Mutating a minibinder against a Fusobacterium antitoxin

The target was a ribbon-helix-helix domain antitoxin from a Fusobacterium toxin-antitoxin system.

Target sequence: MEKNELFEMIMYHLMEEALKEEEKEIEEIFGELNEEQTLYLSDLRKKYFGLGMDIYVSVLNFSKYFRKMAGDVQ

Starting binder: MHREKLLSLVKRLVERAVETGSPSSELEAIAAIYAGGMLEALYVLAETIEDPEKKKRVLEKLDKKEEKIIEIFEEILNQ

Predicted structure:
Amino acid sequence: MEKNELFEMIMYHLMEEALKEEEKEIEEIFGELNEEQTLYLSDLRKKYFGLGMDIYVSVLNFSKYFRKMAGDVQ
Amino acid sequence: MHREKLLSLVKRLVERAVETGSPSSELEAIAAIYAGGMLEALYVLAETIEDPEKKKRVLEKLDKKEEKIIEIFEEILNQ
Repeated sequence: MEKNELFEMIMYHLMEEALKEEEKEIEEIFGELNEEQTLYLSDLRKKYFGLGMDIYVSVLNFSKYFRKMAGDVQ
Repeated sequence: MHREKLLSLVKRLVERAVETGSPSSELEAIAAIYAGGMLEALYVLAETIEDPEKKKRVLEKLDKKEEKIIEIFEEILNQ
């Protein structure tokens, strides 16, 4: 999907500087990560971001339902 | 770990973003989701540390990071 791809490219560029600062902070907390730890963290990031976005979608769907009910009361 | 409080704050930021619908509130909610999820990932990674002294130090640092994230989310939610 072209809109989805464009959004991902924009988010990647906007987040690039924050991602560099995050890597520095992780290194300060954990020390240098080996390759196995780095790959594992990458998988964990995707997992927990996805779970958080499930929350966002749930709240959005609930809000749409609530608005329809309120609009119908008119 | 104060997982329940952090999750509650993330939900509140998402609810505000959905109610408001502004780009800035949506970015705040997405950033909160990312920060909360990242913190969870870091705690899971910390549990793989075999050295108990290093694990303790890492977990203490993660606790401090969580406290700072909570303060930021509360400040955003207050105005």

All structures and binding effects here are model predictions, and experiments might show something different.

1. When G37W and M38L were introduced, predicted binding declined sharply, so the starting binder remained the template, meaning the best design so far. Binder G37 had only grazed target Y48, while M38 lay against target E22, I26, L41 and R45. The mutant could not be placed reliably, perhaps because tryptophan needed more room or branched leucine fitted worse than flexible methionine.

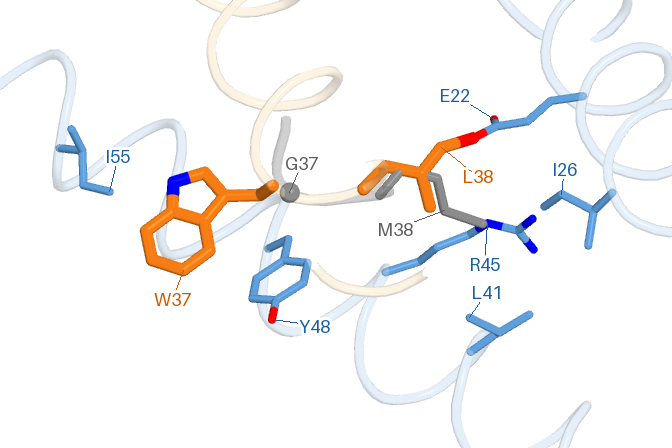
G37W and M38L near target E22, R45 and Y48, with old side chains gray, new ones orange and target residues blue. Throughout, dashed lines are the polar contacts of just the one model drawn; a bond that most other predictions lack is treated as absent in the text.

2. By the model's reckoning, the E19R/L45D mutant was a much weaker binder than the template. Binder E19 had hardly reached target R67, but L45 sat among target F30, L33, Q37 and L41. No dependable complex emerged, and burying a carboxylate in that largely greasy pocket was the likelier problem.

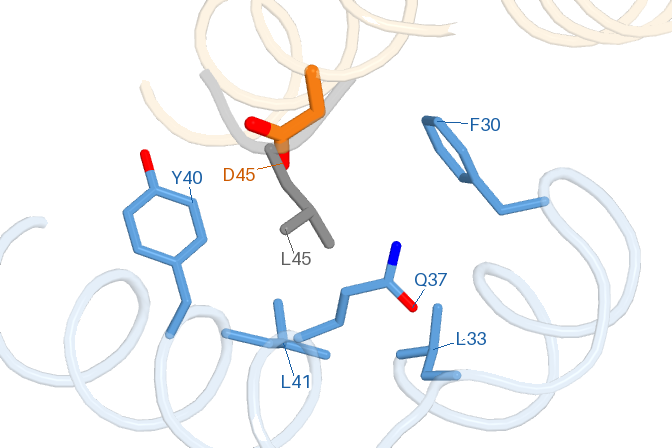
L45D with target F30, L33, Q37 and L41.

3. With V58M and L62Y, the binder was expected to hold the target far less strongly. Both original side chains, on the binder's third helix, had rested against target I29 and F30. The larger replacements may have crowded that patch, though the docking was too uncertain to tell.

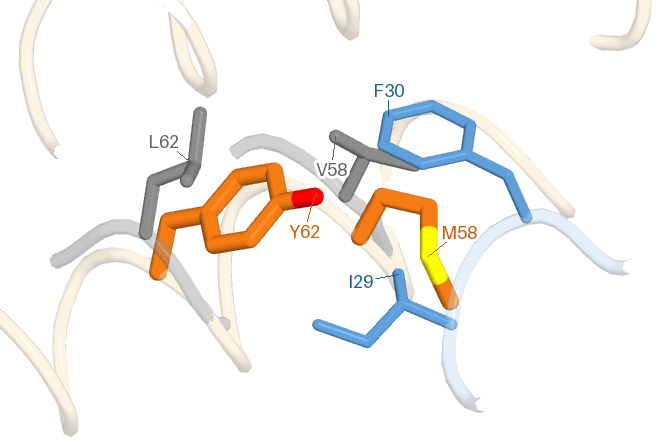
V58M and L62Y beside target I29 and F30.

4. Mutant E26L/L62W/K65Y gave a large predicted affinity loss. Binder E26 had only brushed target Y56, L62 had touched target I29 and F30, and K65 had formed a salt bridge with target E25. There was no trustworthy new arrangement to inspect, but tyrosine could not have supplied lysine's positive charge.

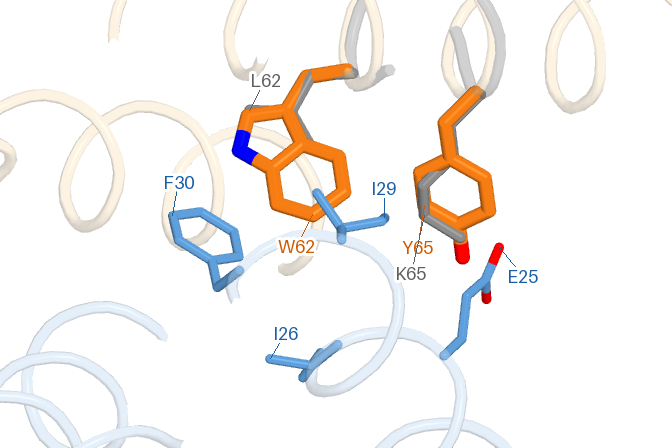
L62W and K65Y, laid onto the earlier design's pose, near target E25, I29 and F30.

5. For M38D/L45V/V58S, the computed verdict was a badly impaired binder. D38 traded methionine's broad contact for a salt bridge with target R45, and the shorter V45 kept target F30 and L41 but lost L33 and Q37. S58 added a hydrogen bond to the backbone of target I29. The new polar links apparently did not repay the lost nonpolar contact.

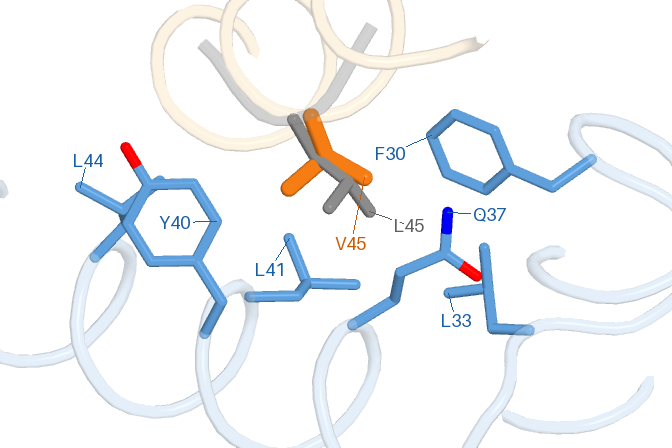
L45V among target F30, L33, Q37 and L41.

6. The sequence containing L42Y and I69L bound more tightly in the prediction and became the template. Binder L42, on the second helix, had touched target I26, F30 and L41. Tyrosine kept those, reached target I29 and hydrogen-bonded to target E25, although binder M38 lost target I26 and L41. A ring with a polar tip seemed to suit this greasy patch with an acidic rim. Position 69 made no steady contact before or after, so L42Y probably mattered more, but it was not tested alone.

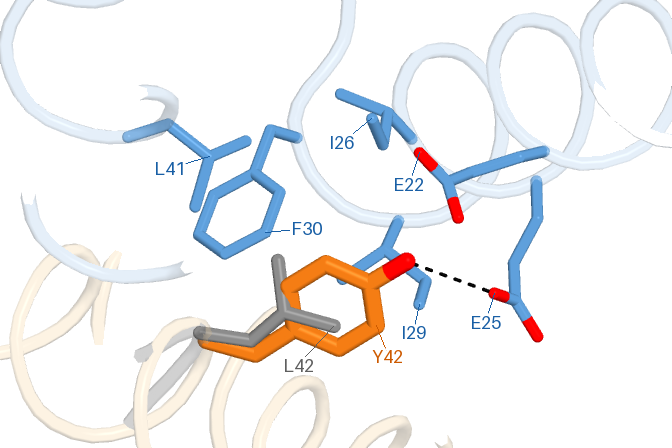
L42Y with target E25, I26, I29, F30 and L41.

7. When M38I and A41T went into the new template, modelled binding fell steeply. Binder M38 had lain along target E22 and R45, and A41 against target L44. The mutant found no convincing fit. Both replacements branch close to the backbone, which may have strained the helix or its close approach to the target.

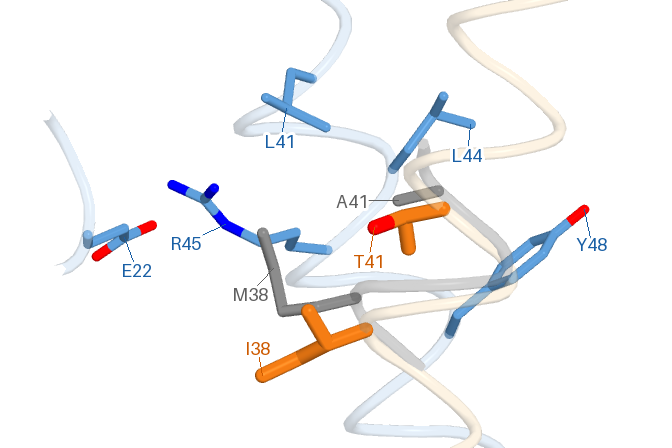
M38I and A41T near target E22, L44 and R45.

8. The model judged I33V/M38F/L62I a far weaker binder than the template. V33 kept target F49, G52 and M53 but fell short of Y56, and binder I30 lost target F49. F38 and I62 retained their predecessors' partners. Thinner packing around the target's aromatics may have contributed, though these modest changes did not fully explain the drop.

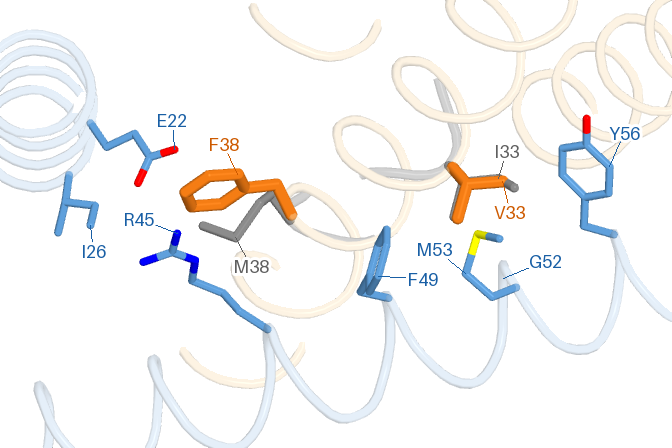
I33V and M38F with target E22, R45, F49 and Y56.

9. Given K11F, E40L and V44E, the binder was predicted to grip more strongly, and all three were carried into the template. K11, on the first helix, had made no steady contact, whereas F11 rested on target I55 and V59. L40 touched target Y48 as glutamate had. V44 had simply leaned on target Y40, L44 and Y48, but E44 hydrogen-bonded to both tyrosines and formed a salt bridge with target K47. Extra nonpolar coverage and a well-partnered charge were both plausible contributors.

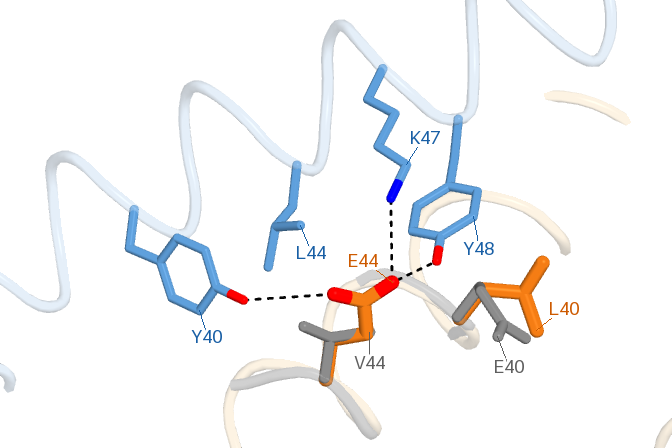
V44E and E40L with target Y40, L44, K47 and Y48.

10. Mutant A17F/V18L/L45Y showed a heavy loss of predicted affinity. Binder A17 and V18 had both touched target Y56, and neither replacement did, although L18 gained a backbone hydrogen bond to target R67. Y45 kept leucine's partners and added target Y40 and L44, while binder I30 lost target F49 and M53. The added bulk may have pushed the surfaces out of register.

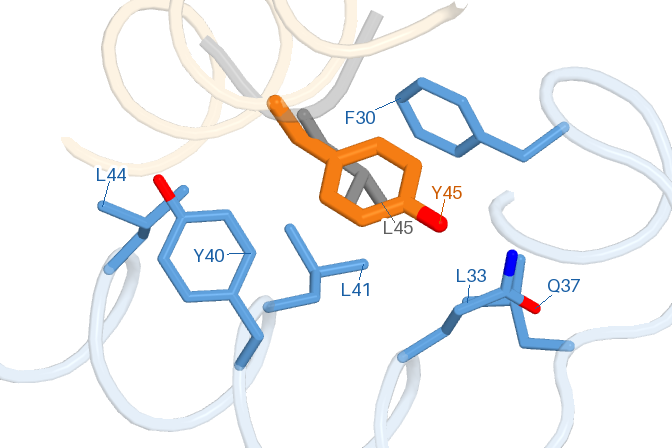
L45Y among target F30, L33, Y40, L41 and L44.

11. On A41E/L62Y/K65T, the model's verdict was severely impaired binding, with no settled complex. Binder A41 had faced target L44, and L62 target I29, so both mutations put larger, more polar groups against hydrocarbon. Threonine also removed the charge that binder K65 had paired with target E25. Any of these could have hurt.

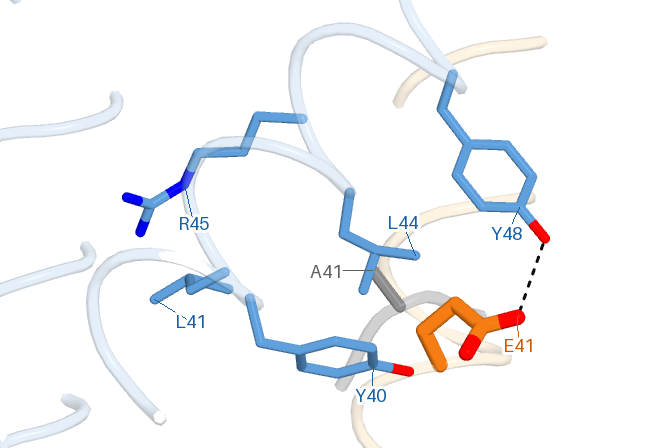
A41E near target L41, L44 and Y48.

12. The sequence carrying I30V, E44M and K65Y bound much more loosely in the model. V30 kept target F49 and M53 and added Y56. M44 still touched target L44 and Y48 but lost glutamate's hydrogen bonds and its salt bridge to target K47. Y65 stayed against target E25 without a salt bridge. Preserving contact was apparently no substitute for those polar pairings.

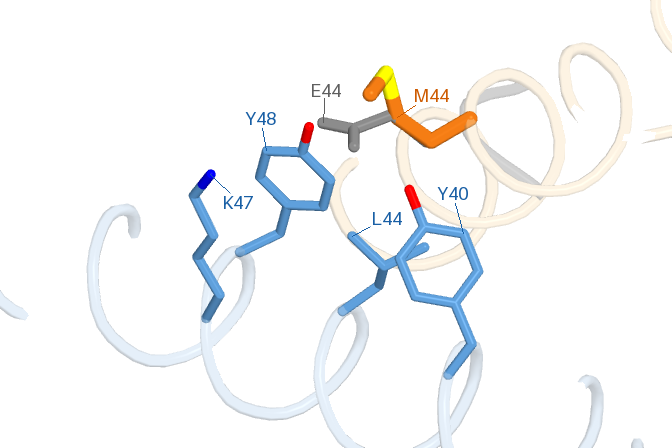
E44M with target Y40, L44, K47 and Y48.

13. Once A41D and L45Q were introduced, predicted binding dropped a long way, and the binder's position became uncertain. A41 and L45, a helical turn apart, had covered target L44 and the pocket around target F30. Polar groups there would probably have had to shed water with little in return.

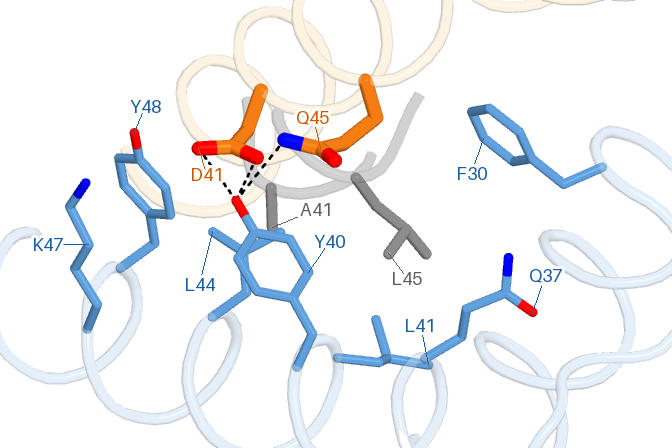
A41D and L45Q near target F30, L41 and L44.

14. As the model saw it, E26L/A41T/L62Y was far weaker than the template and had no reliable placement. Binder E26 was marginal, but A41 and L62 had met target L44 and I29. A41T and L62Y had each appeared in other poor mutants, which suggested tight sites without isolating either mutation.

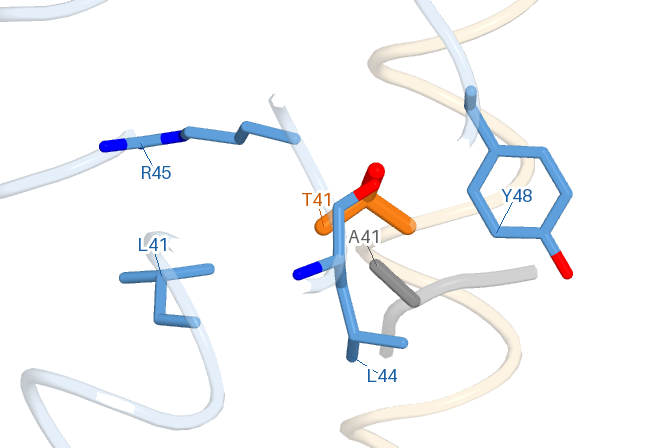
A41T beside target L41, L44, R45 and Y48.

15. Mutated with E26L, L45D and K61R, the binder was expected to bind much less strongly. Binder K61 had hydrogen-bonded to the backbone of target E28 and touched I29, something arginine might also manage. The new contacts could not be established, but as in mutant 2, suspicion fell on aspartate in the pocket at target F30.

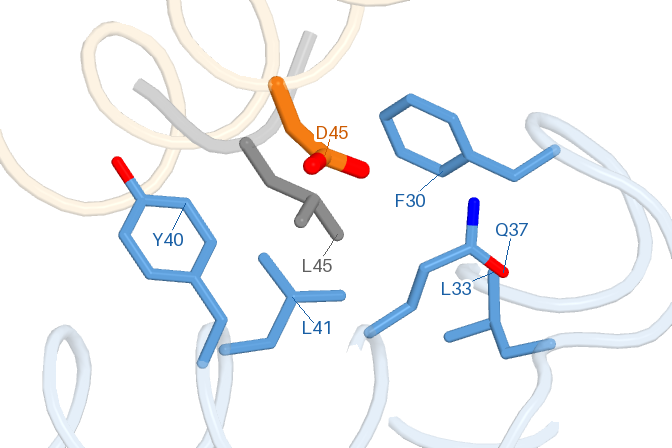
L45D facing target F30, L33 and L41.

16. Mutant M38W/A41F/K61R produced a major loss of computed affinity, without a credible docking. Binder M38 had touched target R45, A41 target L44, and K61 target E28 and I29. Two large rings on adjacent turns of the second helix may have held it away from the target.

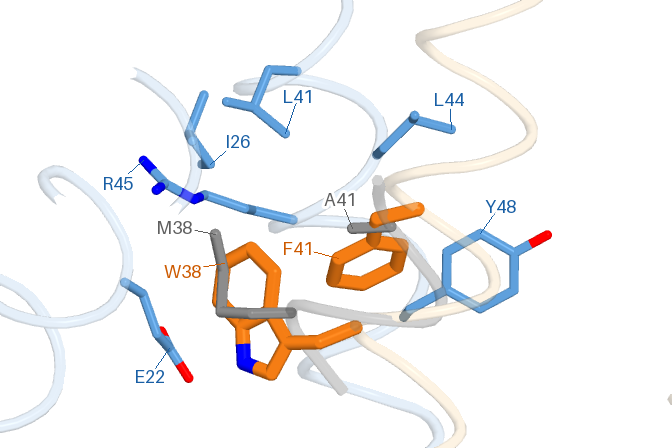
M38W and A41F near target L41, L44, R45 and Y48.

17. For E26L/I33L, the predicted verdict was an impaired binder, though less so than in the other losses. L26 made fuller contact with target Y56 than glutamate had. L33 kept target G52 and Y56 but exchanged F49 and M53 for I55, and binder I30 also lost target F49. As with I33V, this hinted that isoleucine's exact shape mattered.

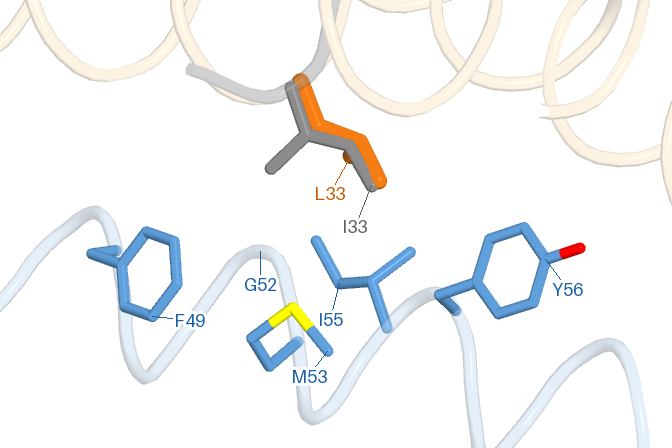
I33L with target F49, G52, M53, I55 and Y56.

18. The sequence with E26Q and A41Y was modelled as binding far more loosely. Q26 stayed peripheral. Where alanine had touched only target L44, Y41 also reached target L41, R45 and Y48 and hydrogen-bonded to E22. However, binder A17 and V18 lost target Y56, and I30 lost target F49, suggesting that the ring gained local contact by displacing the rest of the interface.

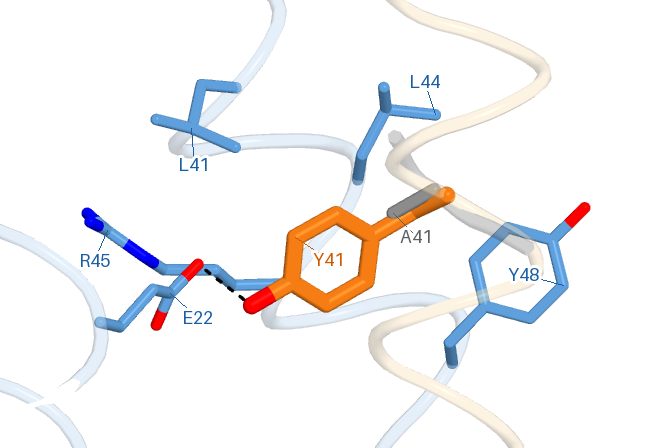
A41Y among target E22, L41, L44, R45 and Y48.

19. When Y34W, G37L and L40I were introduced, predicted binding weakened greatly. Binder Y34 had hydrogen-bonded to target E22 and touched R45 and F49. W34 left E22 and R45 for target M11, G52 and M53, hydrogen-bonding to the backbone of F49. L37 reached target Y48 and L51, but I40 nearly lost Y48, and binder F11 left target I55 and V59. The new contacts seemingly cost more than they brought.

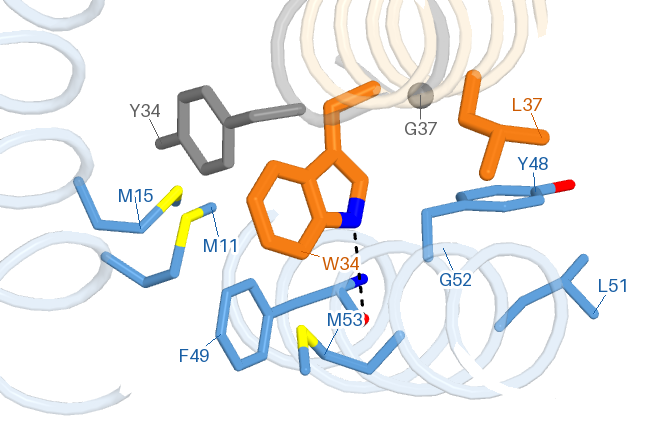
Y34W and G37L near target M11, Y48, F49, L51 and M53.

The best design overall was mutant 9, which carried K11F, E40L, L42Y, V44E and I69L. It was predicted to bind far better than the starting binder, with a confidently modelled interface.

Final binder: MHREKLLSLVFRLVERAVETGSPSSELEAIAAIYAGGMLLAYYELAETIEDPEKKKRVLEKLDKKEEKLIEIFEEILNQ

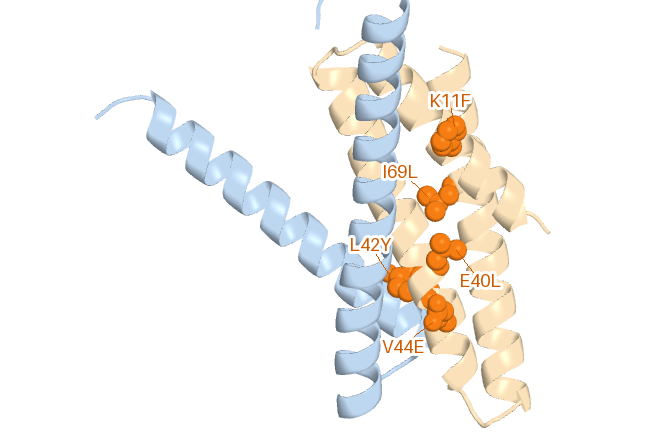
The final complex, with the target pale blue, the binder pale orange and the mutated side chains as orange spheres.

Every mutant combined several changes, so lessons about single positions remain inferences. The predictions favored a closely fitted hydrophobic face: binder F11, V14, A17 and V18 over target I55, Y56, V59 and L60; binder I30 and I33 around target F49 and M53; and binder L45, V58 and L62 around target I29 and F30. Position 41 did best as a small alanine against target L44, and 38 as a flexible methionine beside target R45.

Around that face, the predictions favored polar groups with specific partners: binder Y34 with target E22, Y42 and K65 with target E25, and E44 with target Y40, K47 and Y48. They argued against polar or resized side chains at binder position 45, extra bulk at 17, 37, 41 or 62, replacing I33 or M38, and giving up the salt bridges at 44 and 65. Added contacts were a poor guide whenever established ones were lost elsewhere.